# Substitutions in a minibinder against a Streptomyces acyl carrier protein

The target is an acyl carrier protein from Streptomyces.

Target sequence: MTSHSDTRETLSRLWLNVLDGSAKEQVEDHERFFQCGGNSIGAIRLYMETEERLAVMIDSAEFLGTLAEGDFGDLVKLTNAAADAAASA

Starting binder: SRRRAELAGMSPEELAEYLEEAIDEAPSPIEAAIVLFDVLRVVRGGKLSFDERIRELKEEFGFDPEKLEENGYPFKTYYRIRKVLRAILERSQ

Co-folded model of the target and the binder:
Amino acid sequence: MTSHSDTRETLSRLWLNVLDGSAKEQVEDHERFFQCGGNSIGAIRLYMETEERLAVMIDSAEFLGTLAEGDFGDLVKLTNAAADAAASA
Amino acid sequence: SRRRAELAGMSPEELAEYLEEAIDEAPSPIEAAIVLFDVLRVVRGGKLSFDERIRELKEEFGFDPEKLEENGYPFKTYYRIRKVLRAILERSQ
């Protein structure tokens, strides 16, 4: 079972790994994936590794749309909602 | 968009129909390409890492996901994705 703090920690690590940001310790909520150097293959990697590591199912259009139009905080919120839905099923 | 659990429960015929429809309805080549990553995970029993899926797409199916949006020809990209899907499904039988 994944807590909201576990979600943020895991997502931050995956995000930084995709963006080669390993010197940074965490991602701030206002950071935007494509402005931080993300690309299409990185977006696919982040999506799939998020689902696999957190054992959640997230609609791909929602996840990719959040990367394009939102920030890290929005992504955490989306992923937490998916984790909560999985726990309630 | 369909959940991964639903894909795992489908017969081969249901899977092929669903996946071709998902590719045809995808709003972008990125969304369509996600179908290929999902089908590879399903046909390999859920054990492939992302990097292993990249390698297999390149080496076995001649599809380079890093070139998805090259030159802005999305119709050709959807066609290529459908061909790769069919090849993956054919080899999984």
């Amino acid at each position: 079972m994944t807590s909201h703090s576990d979600t943020r920690e895991t997502l931050s690590r995956l995000w930084l790994n995709v963006l080669d940001g390993s010197a940074k310790e965490q991602v701030e909520d206002h950071e935007r994936f494509f402005q931080c150097g993300g690309n299409s293959i990185g977006a696919i990697r982040l999506y799939m590794e998020t689902e696999e590591r957190l054992a959640v199912m997230i609609d791909s259009a929602e996840f990719l749309g959040t990367l394009a139009e939102g920030d890290f905080g929005d992504l955490v919120k989306l992923t937490n909602a998916a984790a909560d839905a999985a726990a309630s099923a | 968009s369909r959940r991964r659990a639903e894909l795992a429960g489908m017969s081969p015929e249901e899977l092929a129909e669903y996946l071709e429809e998902a590719i045809d309805e995808a709003p972008s080549p990125i969304e369509a390409a996600i179908v290929l990553f999902d089908v590879l995970r399903v046909v390999r029993g859920g054990k492939l890492s992302f990097d292993e899926r990249i390698r297999e797409l390149k080496e076995e199916f001649g599809f380079d996901p890093e070139k998805l949006e090259e030159n802005g020809y999305p119709f050709k990209t959807y066609y290529r994705i459908r061909k790769v899907l069919r090849a993956i499904l054919e080899r999984s039988q």

All structures and outcomes come from comparing computed complexes, and none is measured.

## 1. F50H/E66K

The F50H/E66K mutant is predicted to perform far worse than the baseline, initially the starting binder. In the baseline, F50 in helix 4 lies against target I41, I44, R45 and M48, and loop residue E66 touches target I41. The mutant has no reliable docked position. Polar histidine may suit this largely hydrophobic patch poorly, but the charge reversal at 66 could also contribute.

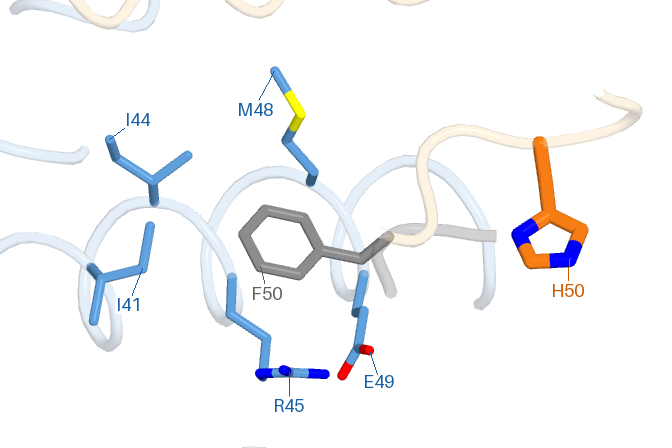
F50H, overlaid on the baseline pose near target I41, I44, R45 and M48, with the old side chain gray, the new one orange and target residues blue. Dashes in these pictures mark polar contacts in a single prediction; a bond that most other predictions lack is treated as absent in the text.

## 2. R53Y/E69K

With R53Y/E69K, binding is expected to be much poorer. Baseline R53 in helix 4 forms a salt bridge with target E52, and loop residue E69 hydrogen-bonds to target S40. The mutant cannot be placed with confidence. Tyrosine lacks the charge for the bridge and lysine cannot accept a hydrogen bond, so either could be responsible.

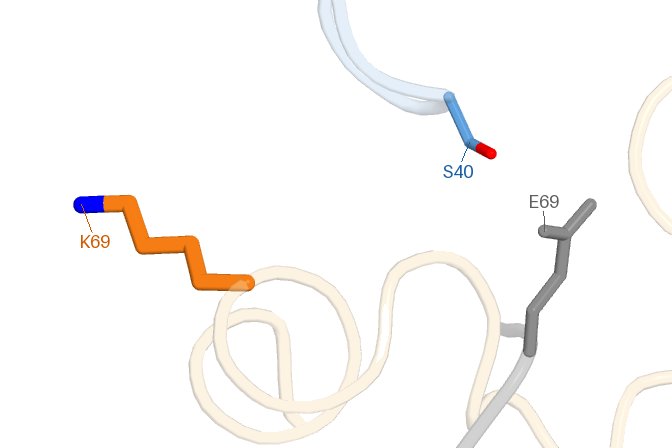
E69K near target S40, overlaid on the baseline pose.

## 3. E69D

The E69D mutant is modelled as a much stronger binder than the baseline. Aspartate keeps the contact and hydrogen bond with target S40 and adds a bond to that residue's backbone. The shorter side chain probably positions its carboxylate better. E69D enters the baseline.

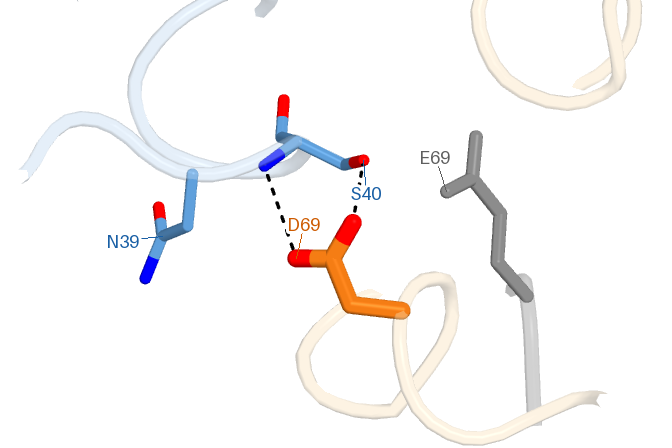
E69D beside target N39 and S40.

## 4. I30A/S92N

The predicted consequence of I30A/S92N is strengthened binding. In helix 3, I30 touches target S40, I44 and L64, whereas alanine touches only I44. Position 92, in helix 5, has no stable target contact in either form. A smaller residue at 30 may let the helix settle more comfortably, although neither substitution is tested alone. Both are carried forward.

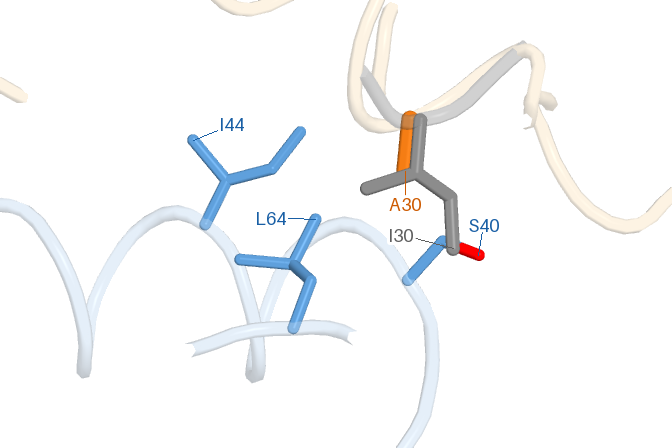
I30A with target S40, I44 and L64.

## 5. P65D

As a result of P65D, much of the predicted affinity is lost. Loop residue P65 rests on target I41, and the mutant yields no dependable pose. Aspartate probably fits poorly beside a hydrophobic isoleucine, and removing proline may also loosen the loop.

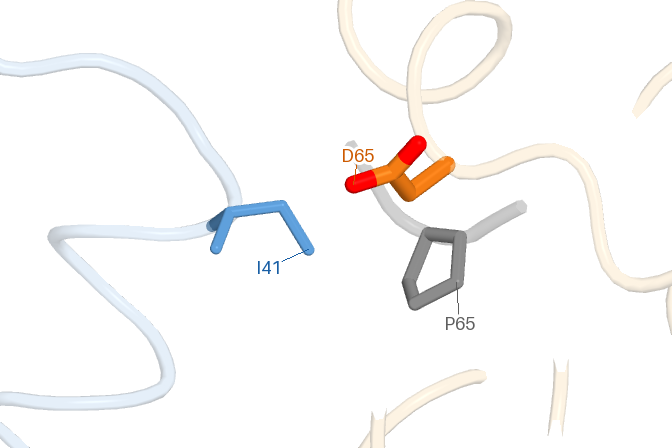
P65D near target I41.

## 6. F37Y/E66V

The computed outcome for F37Y/E66V is a large loss against the baseline. There, F37 in helix 3 contacts target I41, I44 and M48, while E66 touches target I41. The mutant's placement is uncertain. A hydroxyl may be costly to bury among these nonpolar residues, or branched valine may disturb the loop.

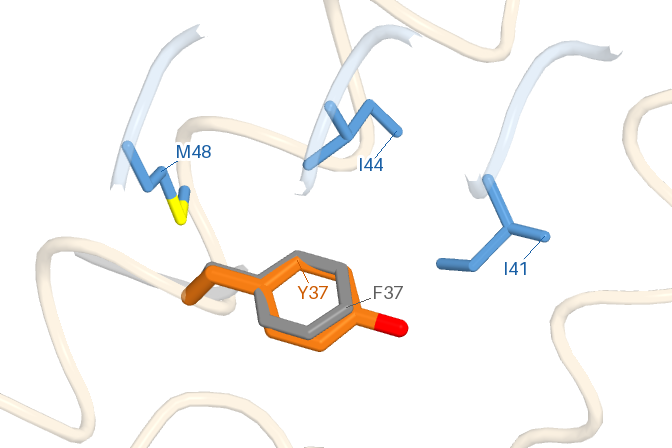
F37Y with target I41, I44 and M48.

## 7. R53K

The R53K mutant is predicted to perform worse than the baseline. The salt bridge to target E52 disappears, and lysine makes no lasting target contact. Positive charge alone thus seems insufficient, and arginine's reach and broad guanidinium group probably matter.

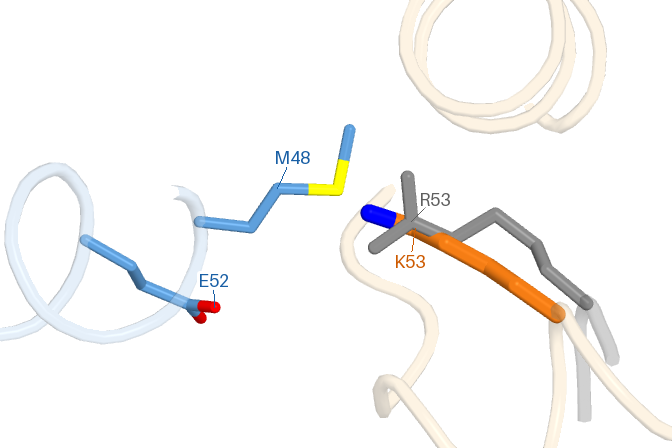
R53K near target M48 and E52.

## 8. E31A/D38K

With E31A/D38K, both in helix 3, binding is expected to be better. E31 gives up its hydrogen bonds and packing with target S60 and A61, and alanine only grazes target L64. D38 merely brushes target M48, whereas lysine lies along target Y47 and M48, hydrogen-bonds to Y47 and forms a salt bridge with target E51. Binder P27 also gains contact with target A61.

Lysine's long stem and charged tip plausibly suit this mixed surface, but the two contributions are not separated. Both substitutions join the baseline.

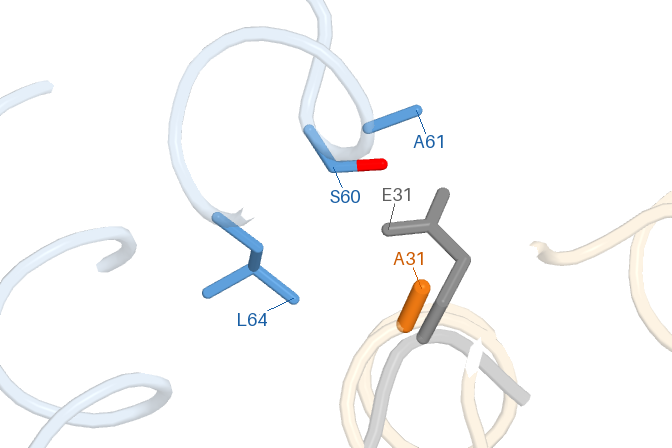
E31A with target S60, A61 and L64.

## 9. L68M

The L68M mutant is modelled as a weaker binder than the baseline. Loop residue L68 sits against target S40, while methionine only skims S40 and I44. The more flexible, unbranched chain may fill this space less firmly.

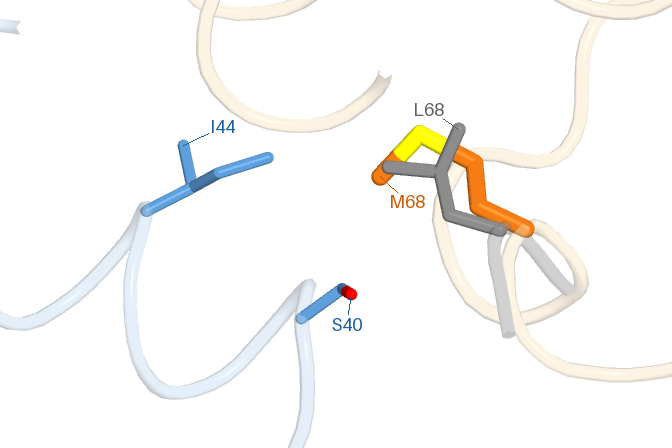
L68M beside target S40 and I44.

## 10. R4N

The predicted consequence of R4N is preserved binding. R4, in helix 1, pairs with target E51 in the starting design, but that partner now pairs with binder K38. Neither R4 nor N4 holds a target contact at this stage, which probably explains the tolerance. The baseline keeps R4.

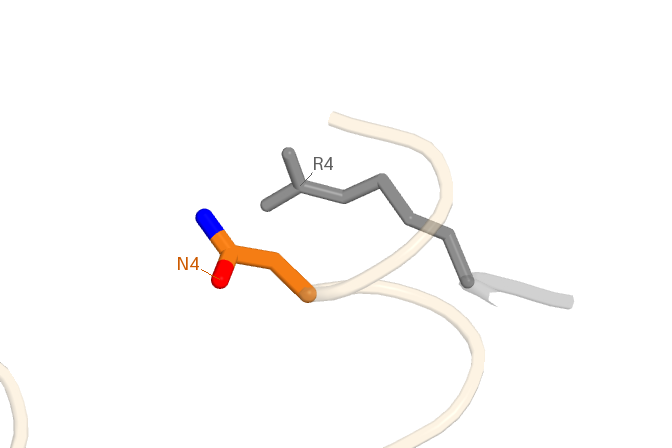
R4N, with the old binder overlaid on the new pose and no target residue close enough to show.

## 11. A33V/F37L

With A33V/F37L, predicted affinity is neither gained nor lost. In helix 3, valine turns a marginal contact with target I44 into firmer packing. Leucine at 37 leaves target I41 and only lightly meets I44 and M48, and binder P65 also loses I41. The added bulk at 33 may offset these losses. Neither substitution is retained.

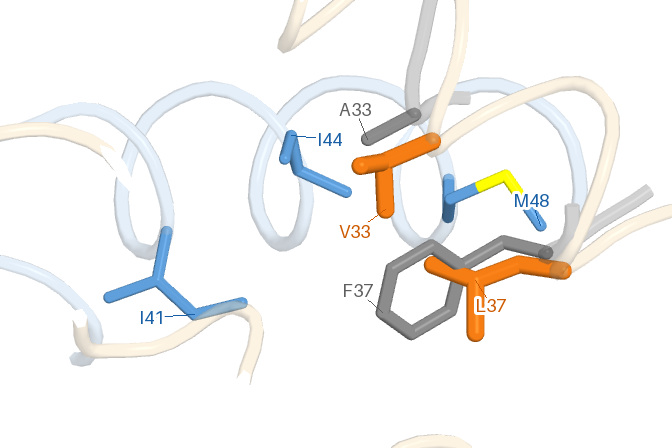
A33V/F37L with target I41, I44 and M48.

## 12. E6S/E56A

The computed outcome for E6S/E56A is a loss relative to the baseline. Neither position 6 in helix 1 nor position 56 in helix 4 steadily touches the target, before or after substitution. The contacts do not explain this result.

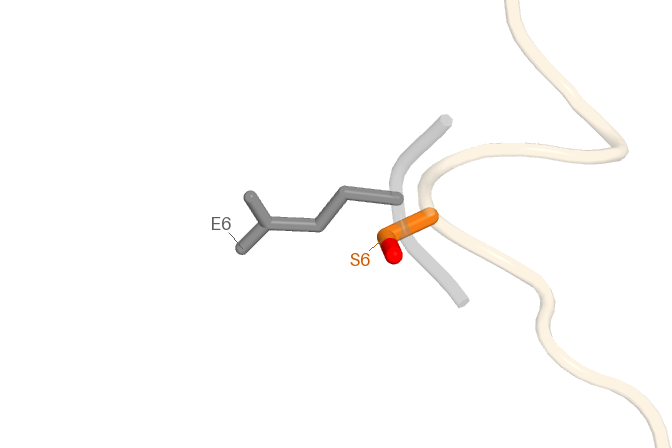
E6S, with no target residue close enough to show.

## 13. F37Y/P65E

The F37Y/P65E mutant is predicted to perform far worse than the baseline. Tyrosine keeps target M48 but loses I41 and I44, and glutamate scarcely reaches target I41. Binder F63 and L68 now meet I41, while binder E66 leaves it, D69 no longer packs against target S40, and R53 loses its bridge to target E52.

As with P65D, an acid at 65 may unsettle the loop. F37Y accompanies a large predicted loss for the second time but is not tested alone.

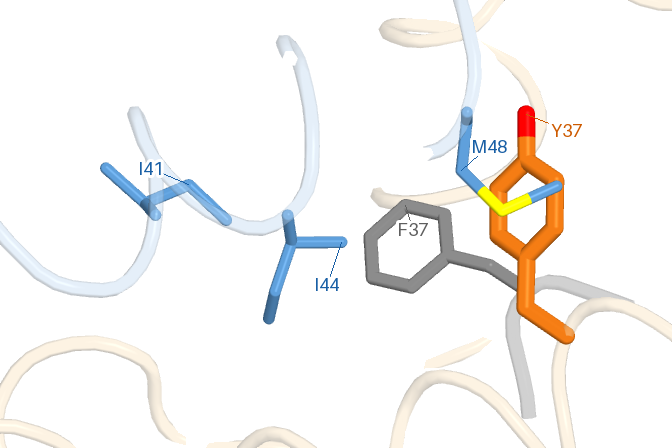
F37Y with target I41, I44 and M48.

## 14. A30Y

With A30Y, binding is expected to be much poorer. Tyrosine keeps target I44 and adds S40, but binder F37 loses target I41, L68 loses target S40, and D69 loses its hydrogen bond to the S40 backbone. The ring appears to crowd the site and displace more useful contacts.

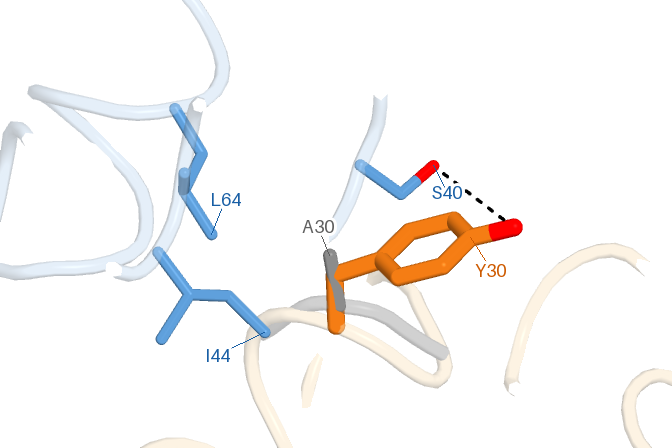
A30Y with target S40, I44 and L64.

## 15. A30F/F50Y

The A30F/F50Y mutant is modelled as a far weaker binder than the baseline. No credible pose emerges to compare with baseline A30 on target I44 and F50 on target I41, I44, R45 and M48. Phenylalanine may crowd position 30 as tyrosine seems to, and a hydroxyl at 50 may add its own cost.

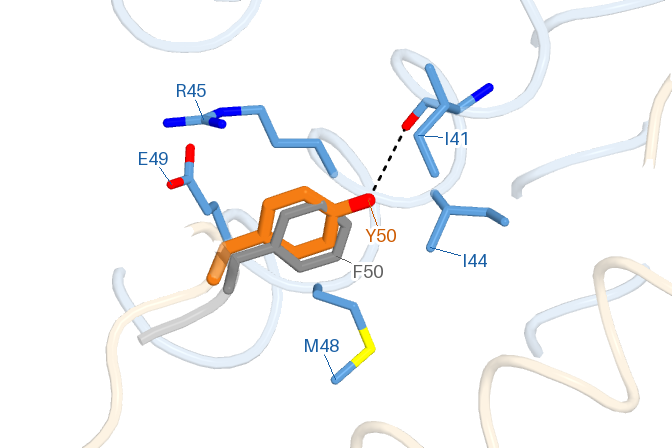
F50Y with target I41, I44, R45 and M48.

## 16. A30R/R53Y

The predicted consequence of A30R/R53Y is greatly weakened binding. Arginine at 30 leaves target I44 for target F34, S40 and L64, hydrogen-bonding to S40. Tyrosine at 53 forfeits the bridge to target E52, and binder F37 loses target I41. Bulk at 30 and the missing bridge may both contribute, consistent with the earlier single substitutions at these positions.

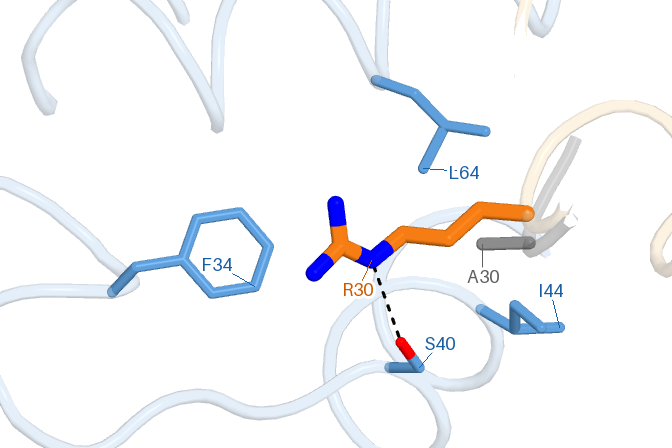
A30R with target F34, S40, I44 and L64.

## Final design and target preferences

The best design is mutant 8, which carries I30A/E31A/D38K/E69D/S92N. It has a confidently modelled interface and is predicted to bind far better than the starting binder.

Final binder: SRRRAELAGMSPEELAEYLEEAIDEAPSPAAAAIVLFKVLRVVRGGKLSFDERIRELKEEFGFDPEKLDENGYPFKTYYRIRKVLRAILERNQ

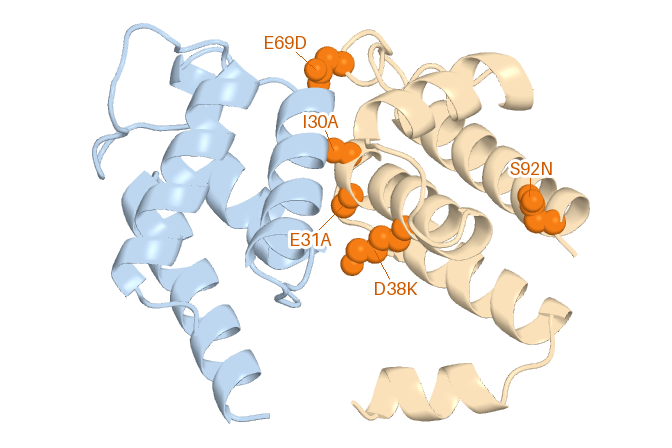
The final complex, with the target pale blue, the binder pale orange and side chains that differ from the start as orange spheres.

The predictions favor a nonpolar binder face over target I41, I44 and M48, supplied by I34, F37, F50 and I54, with P65 nearby. Leucine at 37 is tolerated alongside valine at 33. Position 30 does best with alanine. At target S40, the preferred partners are a short acid at binder position 69 and leucine at 68.

Complementary charges surround this patch: binder K38 pairs with target E51, binder R41 and R53 with target E52, and binder D51 with target R45. Of these, only R53 is tested alone, and arginine is preferred to lysine. K38 is favored in combination with A31, while I34, R41, D51 and I54 are supported by their contacts only.

The predictions disfavor bulky residues at 30, an acid at 65 and loss of arginine at 53. They also caution against polar rings at 37 or 50 and replacement of E66, although that evidence comes only from double mutants.